Nanobody variants against the 50S ribosomal protein L7ae-like protein

The nanobody covered a surface of helices and neighbouring loops on the 50S ribosomal protein L7ae-like protein from Eubacteriaceae. This surface combined several arginines and lysines with an acidic pair, a small nonpolar patch and exposed backbone groups.

Target sequence: MLKSFDANTIVVGTRQTVKMIKKDKVSRVYIAKDCDEPIQQRIANLCEEHGIEIEQVDTMEELGEAAGIERKTAAVAKLK

Starting nanobody: EVQLVESGGGLVQAGGSLRLSCAASGSTVSDDDVGWYRQAPGKQRVVVASIYGGNELHYSNSVKGRFTISRDNAKNTVYLQMNSLKPEDTAVYYCWLIDDDDDAYWGQGTQVTVSS

Predicted structure:
Amino acid sequence: MLKSFDANTIVVGTRQTVKMIKKDKVSRVYIAKDCDEPIQQRIANLCEEHGIEIEQVDTMEELGEAAGIERKTAAVAKLK
Amino acid sequence: EVQLVESGGGLVQAGGSLRLSCAASGSTVSDDDVGWYRQAPGKQRVVVASIYGGNELHYSNSVKGRFTISRDNAKNTVYLQMNSLKPEDTAVYYCWLIDDDDDAYWGQGTQVTVSS
Repeated sequence: MLKSFDANTIVVGTRQTVKMIKKDKVSRVYIAKDCDEPIQQRIANLCEEHGIEIEQVDTMEELGEAAGIERKTAAVAKLK
Repeated sequence: EVQLVESGGGLVQAGGSLRLSCAASGSTVSDDDVGWYRQAPGKQRVVVASIYGGNELHYSNSVKGRFTISRDNAKNTVYLQMNSLKPEDTAVYYCWLIDDDDDAYWGQGTQVTVSS
């Protein structure tokens, strides 16, 4: 069971996650297993390229809930 | 509401060319991540080509050098130019778009059949 994140330590969503990975500000990425293939592939490739550990979460709804938002999300990035 | 409409599929001889089009409405192709996936009969849907945000292009190894993805922002349309087609390129080709909220939109697909 994924526990809630501290909102000040994360960014939420695929675009913000990608942006922060490219800025070398990410320590870990969480990705939902049920998100669409292009998101899965984009995040996996970037994490491999930048040496970032990726953790799978069962659903977009679960990840959104843990991130403290009232909607689903495909990805969350933990900031350094 | 985001809608994607593919066109340009058909039957073509091996070695031939086709250009697929994907007209988008309800969102803009210049700001979103867009691309093409394909699904051959009885197989999983796999990546063909993608344009991420600021014109970062990616191609699967099987199509590199033969296919070119592009977009026309004025027409809000994404293209896939397919050259040197092979029978293994036979598939339903799907256009996709992913917006800022991680919502994915898929077209209904266009059939490409390459005969030997």

Residues are numbered sequentially along each chain, not by an antibody scheme. At the start, the binder's CDR1 loop met target Arg15, CDR2 faced target Lys22 and Arg42, and CDR3 spread across target Thr14, Arg15, Pro38, Ile39 and the loop from Arg71 to Ala74. Framework residues lay against target Asp36, Glu37, Pro38 and Gln41. All structures and binding effects here were computed, not measured. Each variant was made from the current lead and compared with it, beginning with the starting nanobody.

1. Binder Glu56 to Lys in CDR2, together with Asp100 to Gln in CDR3, made predicted binding much weaker. Glu56 had formed salt bridges with target Lys22 and Arg42, and Asp100 with target Arg15. The variant had no reliable modelled pose. Reversing one negative charge and removing another probably suited this basic surface poorly, though the two effects could not be separated.

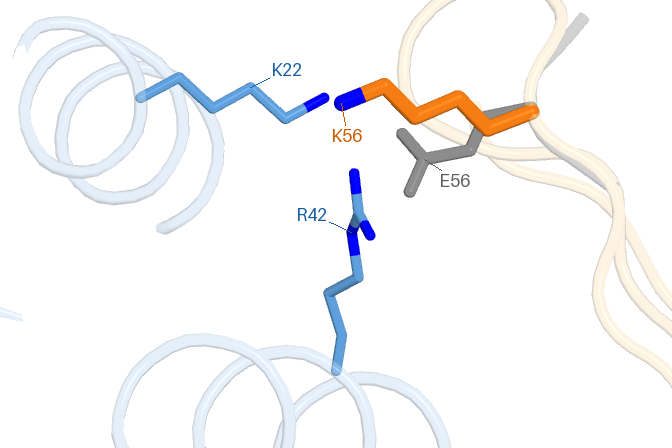
Glu56 to Lys overlaid on the earlier pose, with the old side chain gray, the new one orange, and target Lys22 and Arg42 blue. Here and below, any dashes link polar atoms that lie close in one sampled model; the description keeps to bonds found in a majority of the models.

2. With Tyr52 to Glu in CDR2, the nanobody was predicted to bind far worse. The tyrosine had rested against target Arg42, and no dependable pose emerged without it. Glutamate can pair with arginine, but its charge apparently could not replace the broad face of a ring.

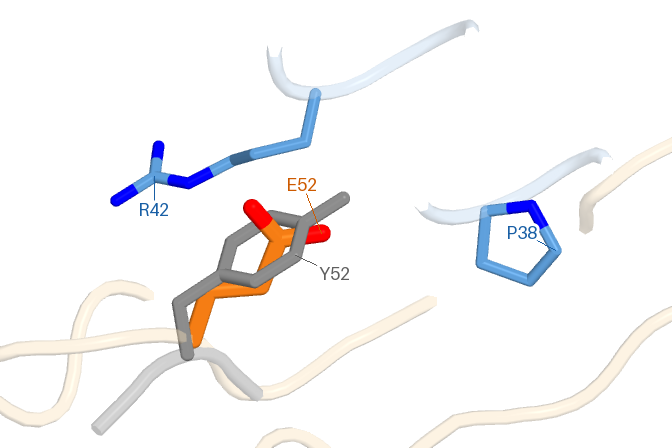
Tyr52 to Glu overlaid on the earlier pose, beside target Pro38 and Arg42.

3. The single binder edit Glu56 to Gln sharply reduced predicted binding. Glutamine has nearly the shape of glutamate but cannot form salt bridges with target Lys22 and Arg42. The binder's placement became uncertain, suggesting that the charge itself mattered.

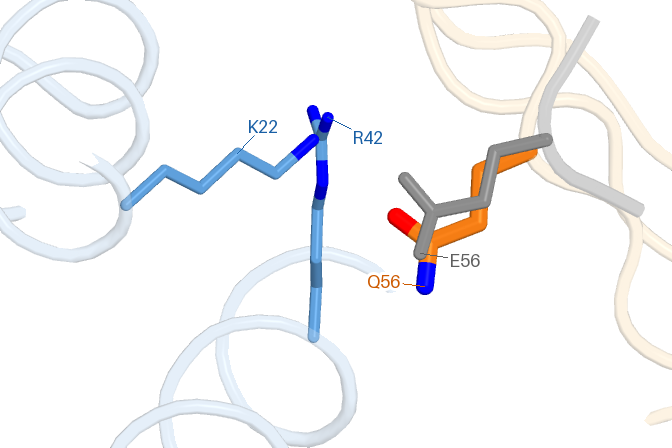
Glu56 to Gln, with target Lys22 and Arg42.

4. Ile98 to Ser in CDR3 was expected to hurt binding. Isoleucine had covered target Pro38 and Ile39, the nonpolar patch. A small polar serine would probably leave that patch poorly covered, although there was no trustworthy pose to confirm it.

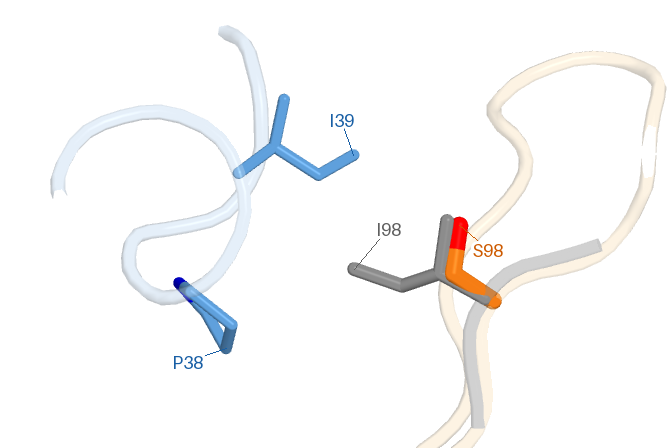
Ile98 to Ser, near target Pro38 and Ile39.

5. Changing Asp102 to Phe in CDR3 was predicted to be very harmful. Aspartate had fitted among target Gly13, Thr14, Ile39 and Ala74, hydrogen bonding to the backbone of Thr14 and Ala74 and the side chains of Thr14 and Thr73. A phenyl ring cannot make those bonds and may have been too bulky. The variant could not be placed with confidence.

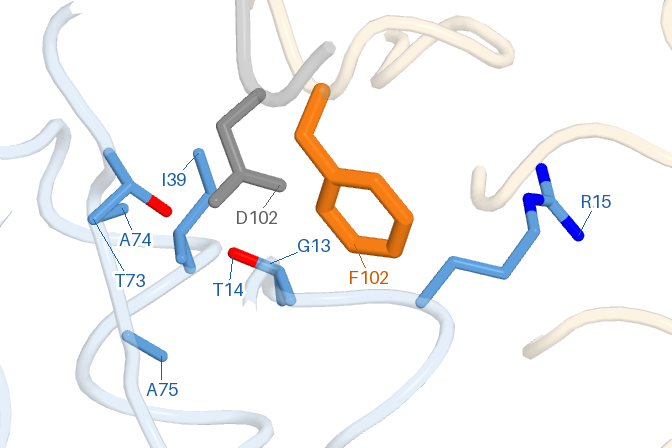
Asp102 to Phe, among target Gly13, Thr14, Ile39, Thr73 and Ala74.

6. After Ala104 to Arg in CDR3, predicted binding was far weaker. Alanine had sat against target Asp36. Arginine might in principle pair with that acid, but no convincing pose was found, perhaps because the long side chain lacked room.

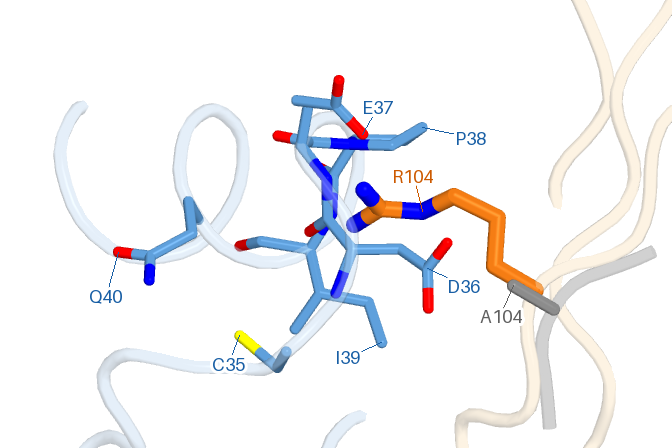
Ala104 to Arg overlaid on the earlier pose, with target Cys35 through Gln40.

7. Asp32 to Asn in CDR1 and Glu56 to Asp in CDR2 together left predicted binding essentially unchanged. Binder residue 32 only grazed target Arg15, before and after. The shorter Asp56 kept the salt bridge to target Lys22 but lost that to Arg42, while binder Asp33 gained one with target Arg15. Gain and loss may have cancelled, and neither edit was kept.

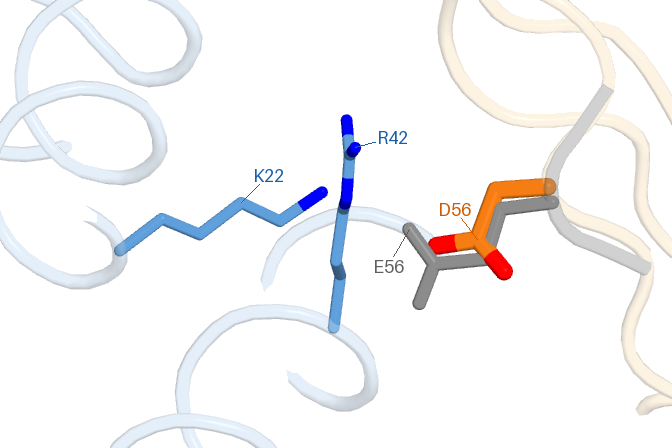
Glu56 to Asp, with target Lys22 and Arg42.

8. On its own, binder Glu56 to Asp reduced predicted binding. The pose was uncertain, but a shorter acid plausibly struggled to reach both target Lys22 and Arg42. Comparison with variant 7 suggested that binder Asn32 had offset this cost.

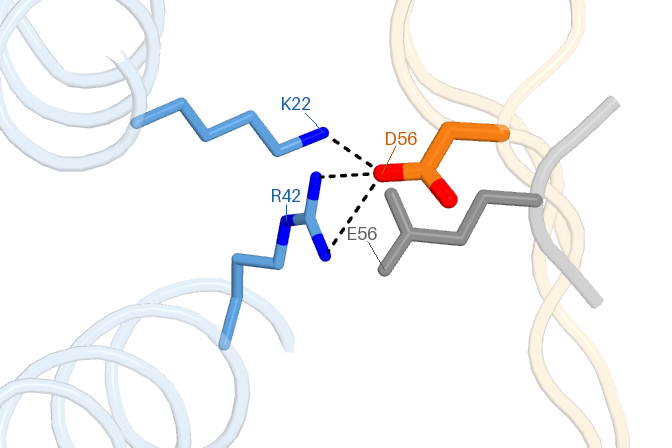
Glu56 to Asp as a single edit, beside target Lys22 and Arg42.

9. Asp99 to Gly in CDR3 was expected to hurt binding greatly. The aspartate had made no lasting contact with the target and the variant gave no reliable pose, so contacts did not explain the result. Glycine may have loosened the loop. The starting nanobody remained the current lead.

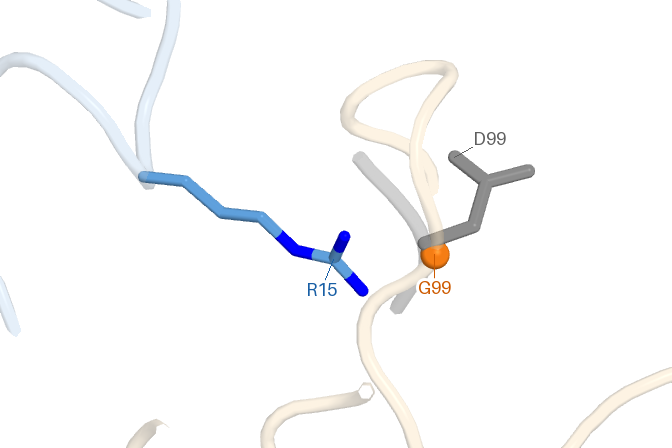
Asp99 to Gly, with target Arg15.

10. Combining Asp32 to Asn in CDR1 with Asp101 to Lys in CDR3 improved predicted binding, and this variant became the current lead. Asn32 hydrogen bonded to target Arg15, which the aspartate had only brushed. Lys101 still lay against target Arg71, without the former salt bridge and backbone hydrogen bond, and binder Asp100 lost its salt bridge to target Arg15. Given these losses, the contacts did not readily explain the gain, and neither edit could be credited alone.

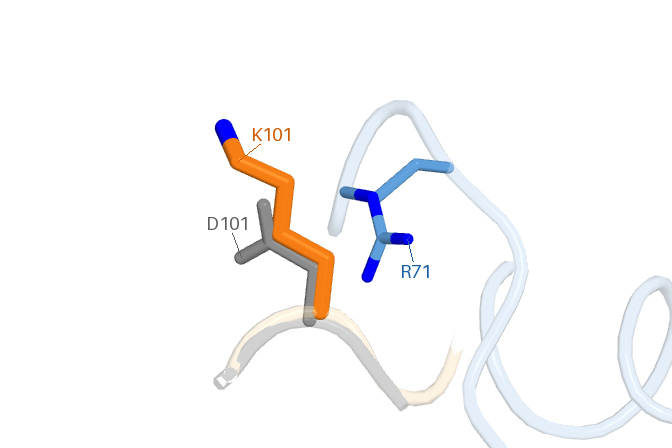
Asp101 to Lys, beside target Arg71.

11. A binder carrying Asn32 to Asp and Ala104 to Val was predicted to bind worse. Residue 32 traded its hydrogen bond with target Arg15 for a salt bridge, and valine touched target Pro38 and Ile39 as well as Asp36. However, framework Val47 lost contact with target Gln41. The extra bulk may have shifted the binder, but either edit could have been responsible.

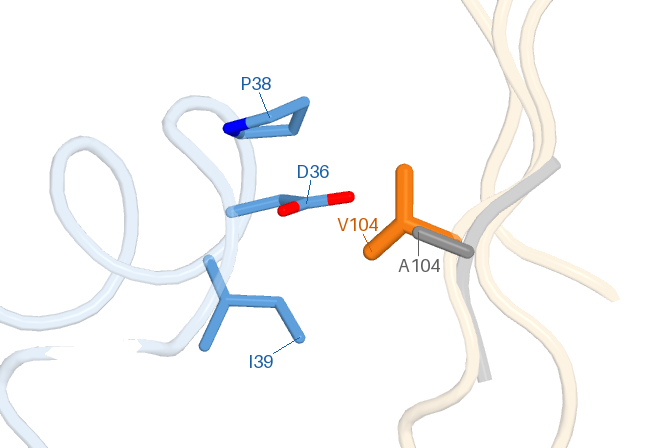
Ala104 to Val, with target Asp36, Pro38 and Ile39.

12. Predicted binding fell steeply with binder Asp102 to Ser. Serine is small and polar, so crowding was an unlikely cause. No pose was well defined, but a lone hydroxyl probably could not reproduce the carboxylate's hydrogen bonds to target Thr14, Thr73 and Ala74.

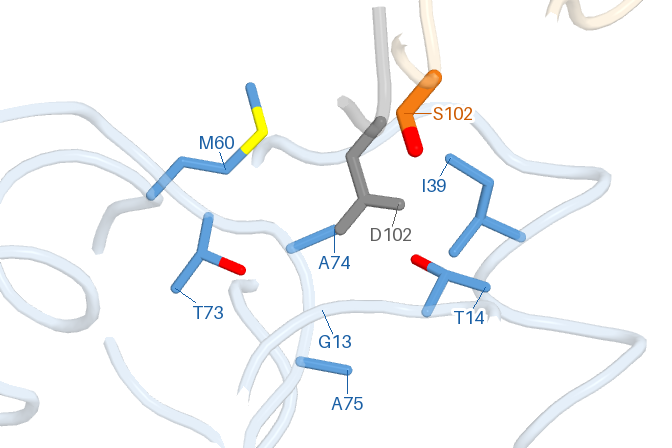
Asp102 to Ser, among target Gly13, Thr14, Thr73 and Ala74.

13. Tyr52 to Ile in CDR2 and Asp103 to Thr in CDR3 were jointly predicted to be very harmful. The tyrosine had leaned on target Arg42, whereas Asp103 had scarcely reached target Lys72. Loss of the ring would fit variant 2, but with paired edits and an uncertain pose the cause stayed open.

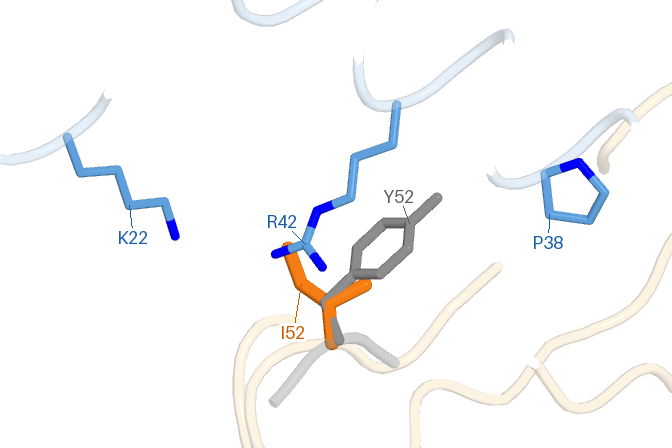
Tyr52 to Ile overlaid on the earlier pose, near target Lys22, Pro38 and Arg42.

14. Gly53 to Tyr in CDR2 made predicted binding much stronger, and the edit joined the current lead. Glycine had made no consistent contact, whereas tyrosine lay against target Arg15. Aromatic rings suit arginine's flat, positively charged end, and this added contact probably explained the gain.

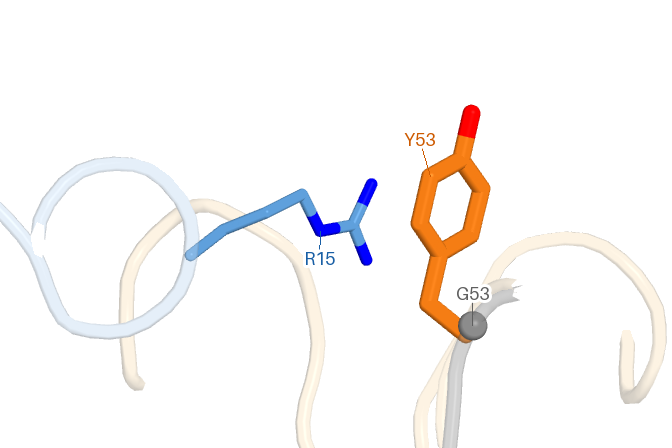
Gly53 to Tyr, beside target Arg15.

15. With Tyr53 to Asp, the nanobody was predicted to bind far worse. Aspartate formed salt bridges with target Lys22 and Arg42, but the packing against target Arg15 vanished, as did the hydrogen bond from framework Tyr37 to the backbone of target Glu37. New charge pairs apparently could not make up for these losses.

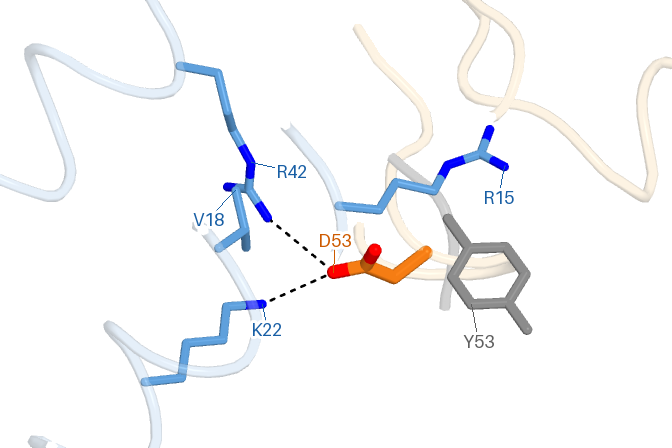
Tyr53 to Asp, with target Arg15, Val18, Lys22 and Arg42.

16. Asp103 to Asn in CDR3 was expected to help binding and was carried into the current lead. In the preceding lead, Asp103 had formed a salt bridge with target Arg71, while asparagine merely brushed target Lys72. Contacts therefore did not account for the improvement. One possibility was less repulsion within the acid-rich CDR3.

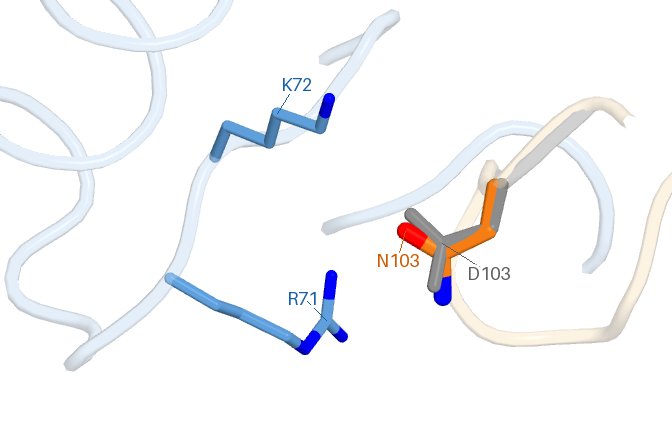
Asp103 to Asn, near target Arg71 and Lys72.

17. The binder edits Tyr53 to Glu and Asp102 to Asn greatly reduced predicted binding. One removed the ring from target Arg15, and the other neutralized the group bonded to target Thr14, Thr73 and Ala74. No dependable pose remained. Both positions had been sensitive before, so the loss could not be assigned to either alone.

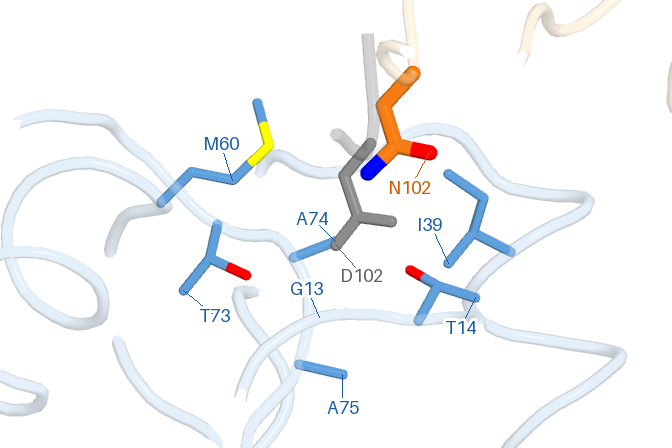
Asp102 to Asn, among target Thr14, Ile39, Thr73 and Ala74.

18. Binder Ala104 to Arg, now made in the updated lead, gave far weaker predicted binding. Alanine had still rested against target Asp36, and the variant again lacked a reliable pose. As in variant 6, limited space seemed to outweigh any charge attraction.

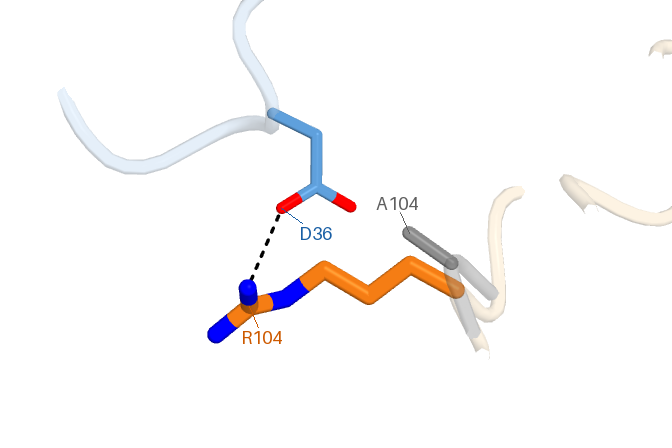
Ala104 to Arg, beside target Asp36.

The best design overall was variant 16, which carried Asp32 to Asn, Gly53 to Tyr, Asp101 to Lys and Asp103 to Asn. It was predicted to bind far better than the start, and its interface was modelled with confidence.

Final nanobody: EVQLVESGGGLVQAGGSLRLSCAASGSTVSDNDVGWYRQAPGKQRVVVASIYYGNELHYSNSVKGRFTISRDNAKNTVYLQMNSLKPEDTAVYYCWLIDDKDNAYWGQGTQVTVSS

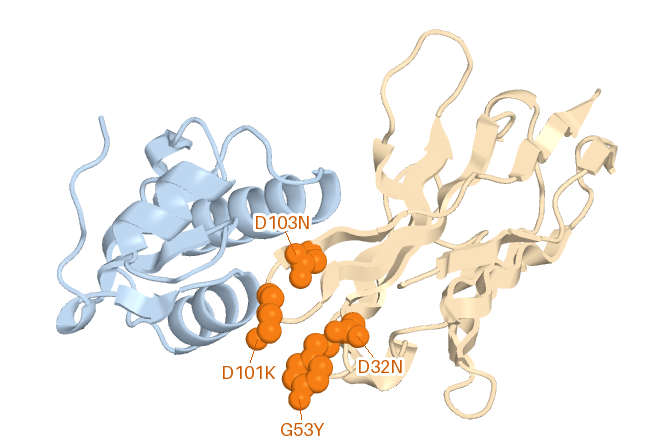
The whole final complex, with the target pale blue, the binder pale orange and the side chains that differ from the start as orange spheres.

For this target, the predictions favored acids at specific binder positions: Asp102 to hydrogen bond with target Thr14, Thr73 and Ala74, and Glu56 to span target Lys22 and Arg42. They also favored aromatic rings against the target's arginines, with binder Tyr52 on Arg42 and binder Tyr53 on Arg15. Nonpolar Ile98 suited target Pro38 and Ile39, and small Ala104 suited the space beside target Asp36. Binder Tyr37, Arg45, Val47, Trp96 and Trp106 completed that side of the interface but were never varied.

The predictions disfavored removing the charge at binder position 56, replacing Asp102 or either CDR2 tyrosine, and placing serine at 98, glycine at 99 or arginine at 104. Nor did they reward negative charge everywhere: binder Asn103, and Asn32 together with Lys101, were preferred to aspartates. On this largely basic surface, well-placed acids and aromatic packing were better guides to predicted binding than added salt bridges.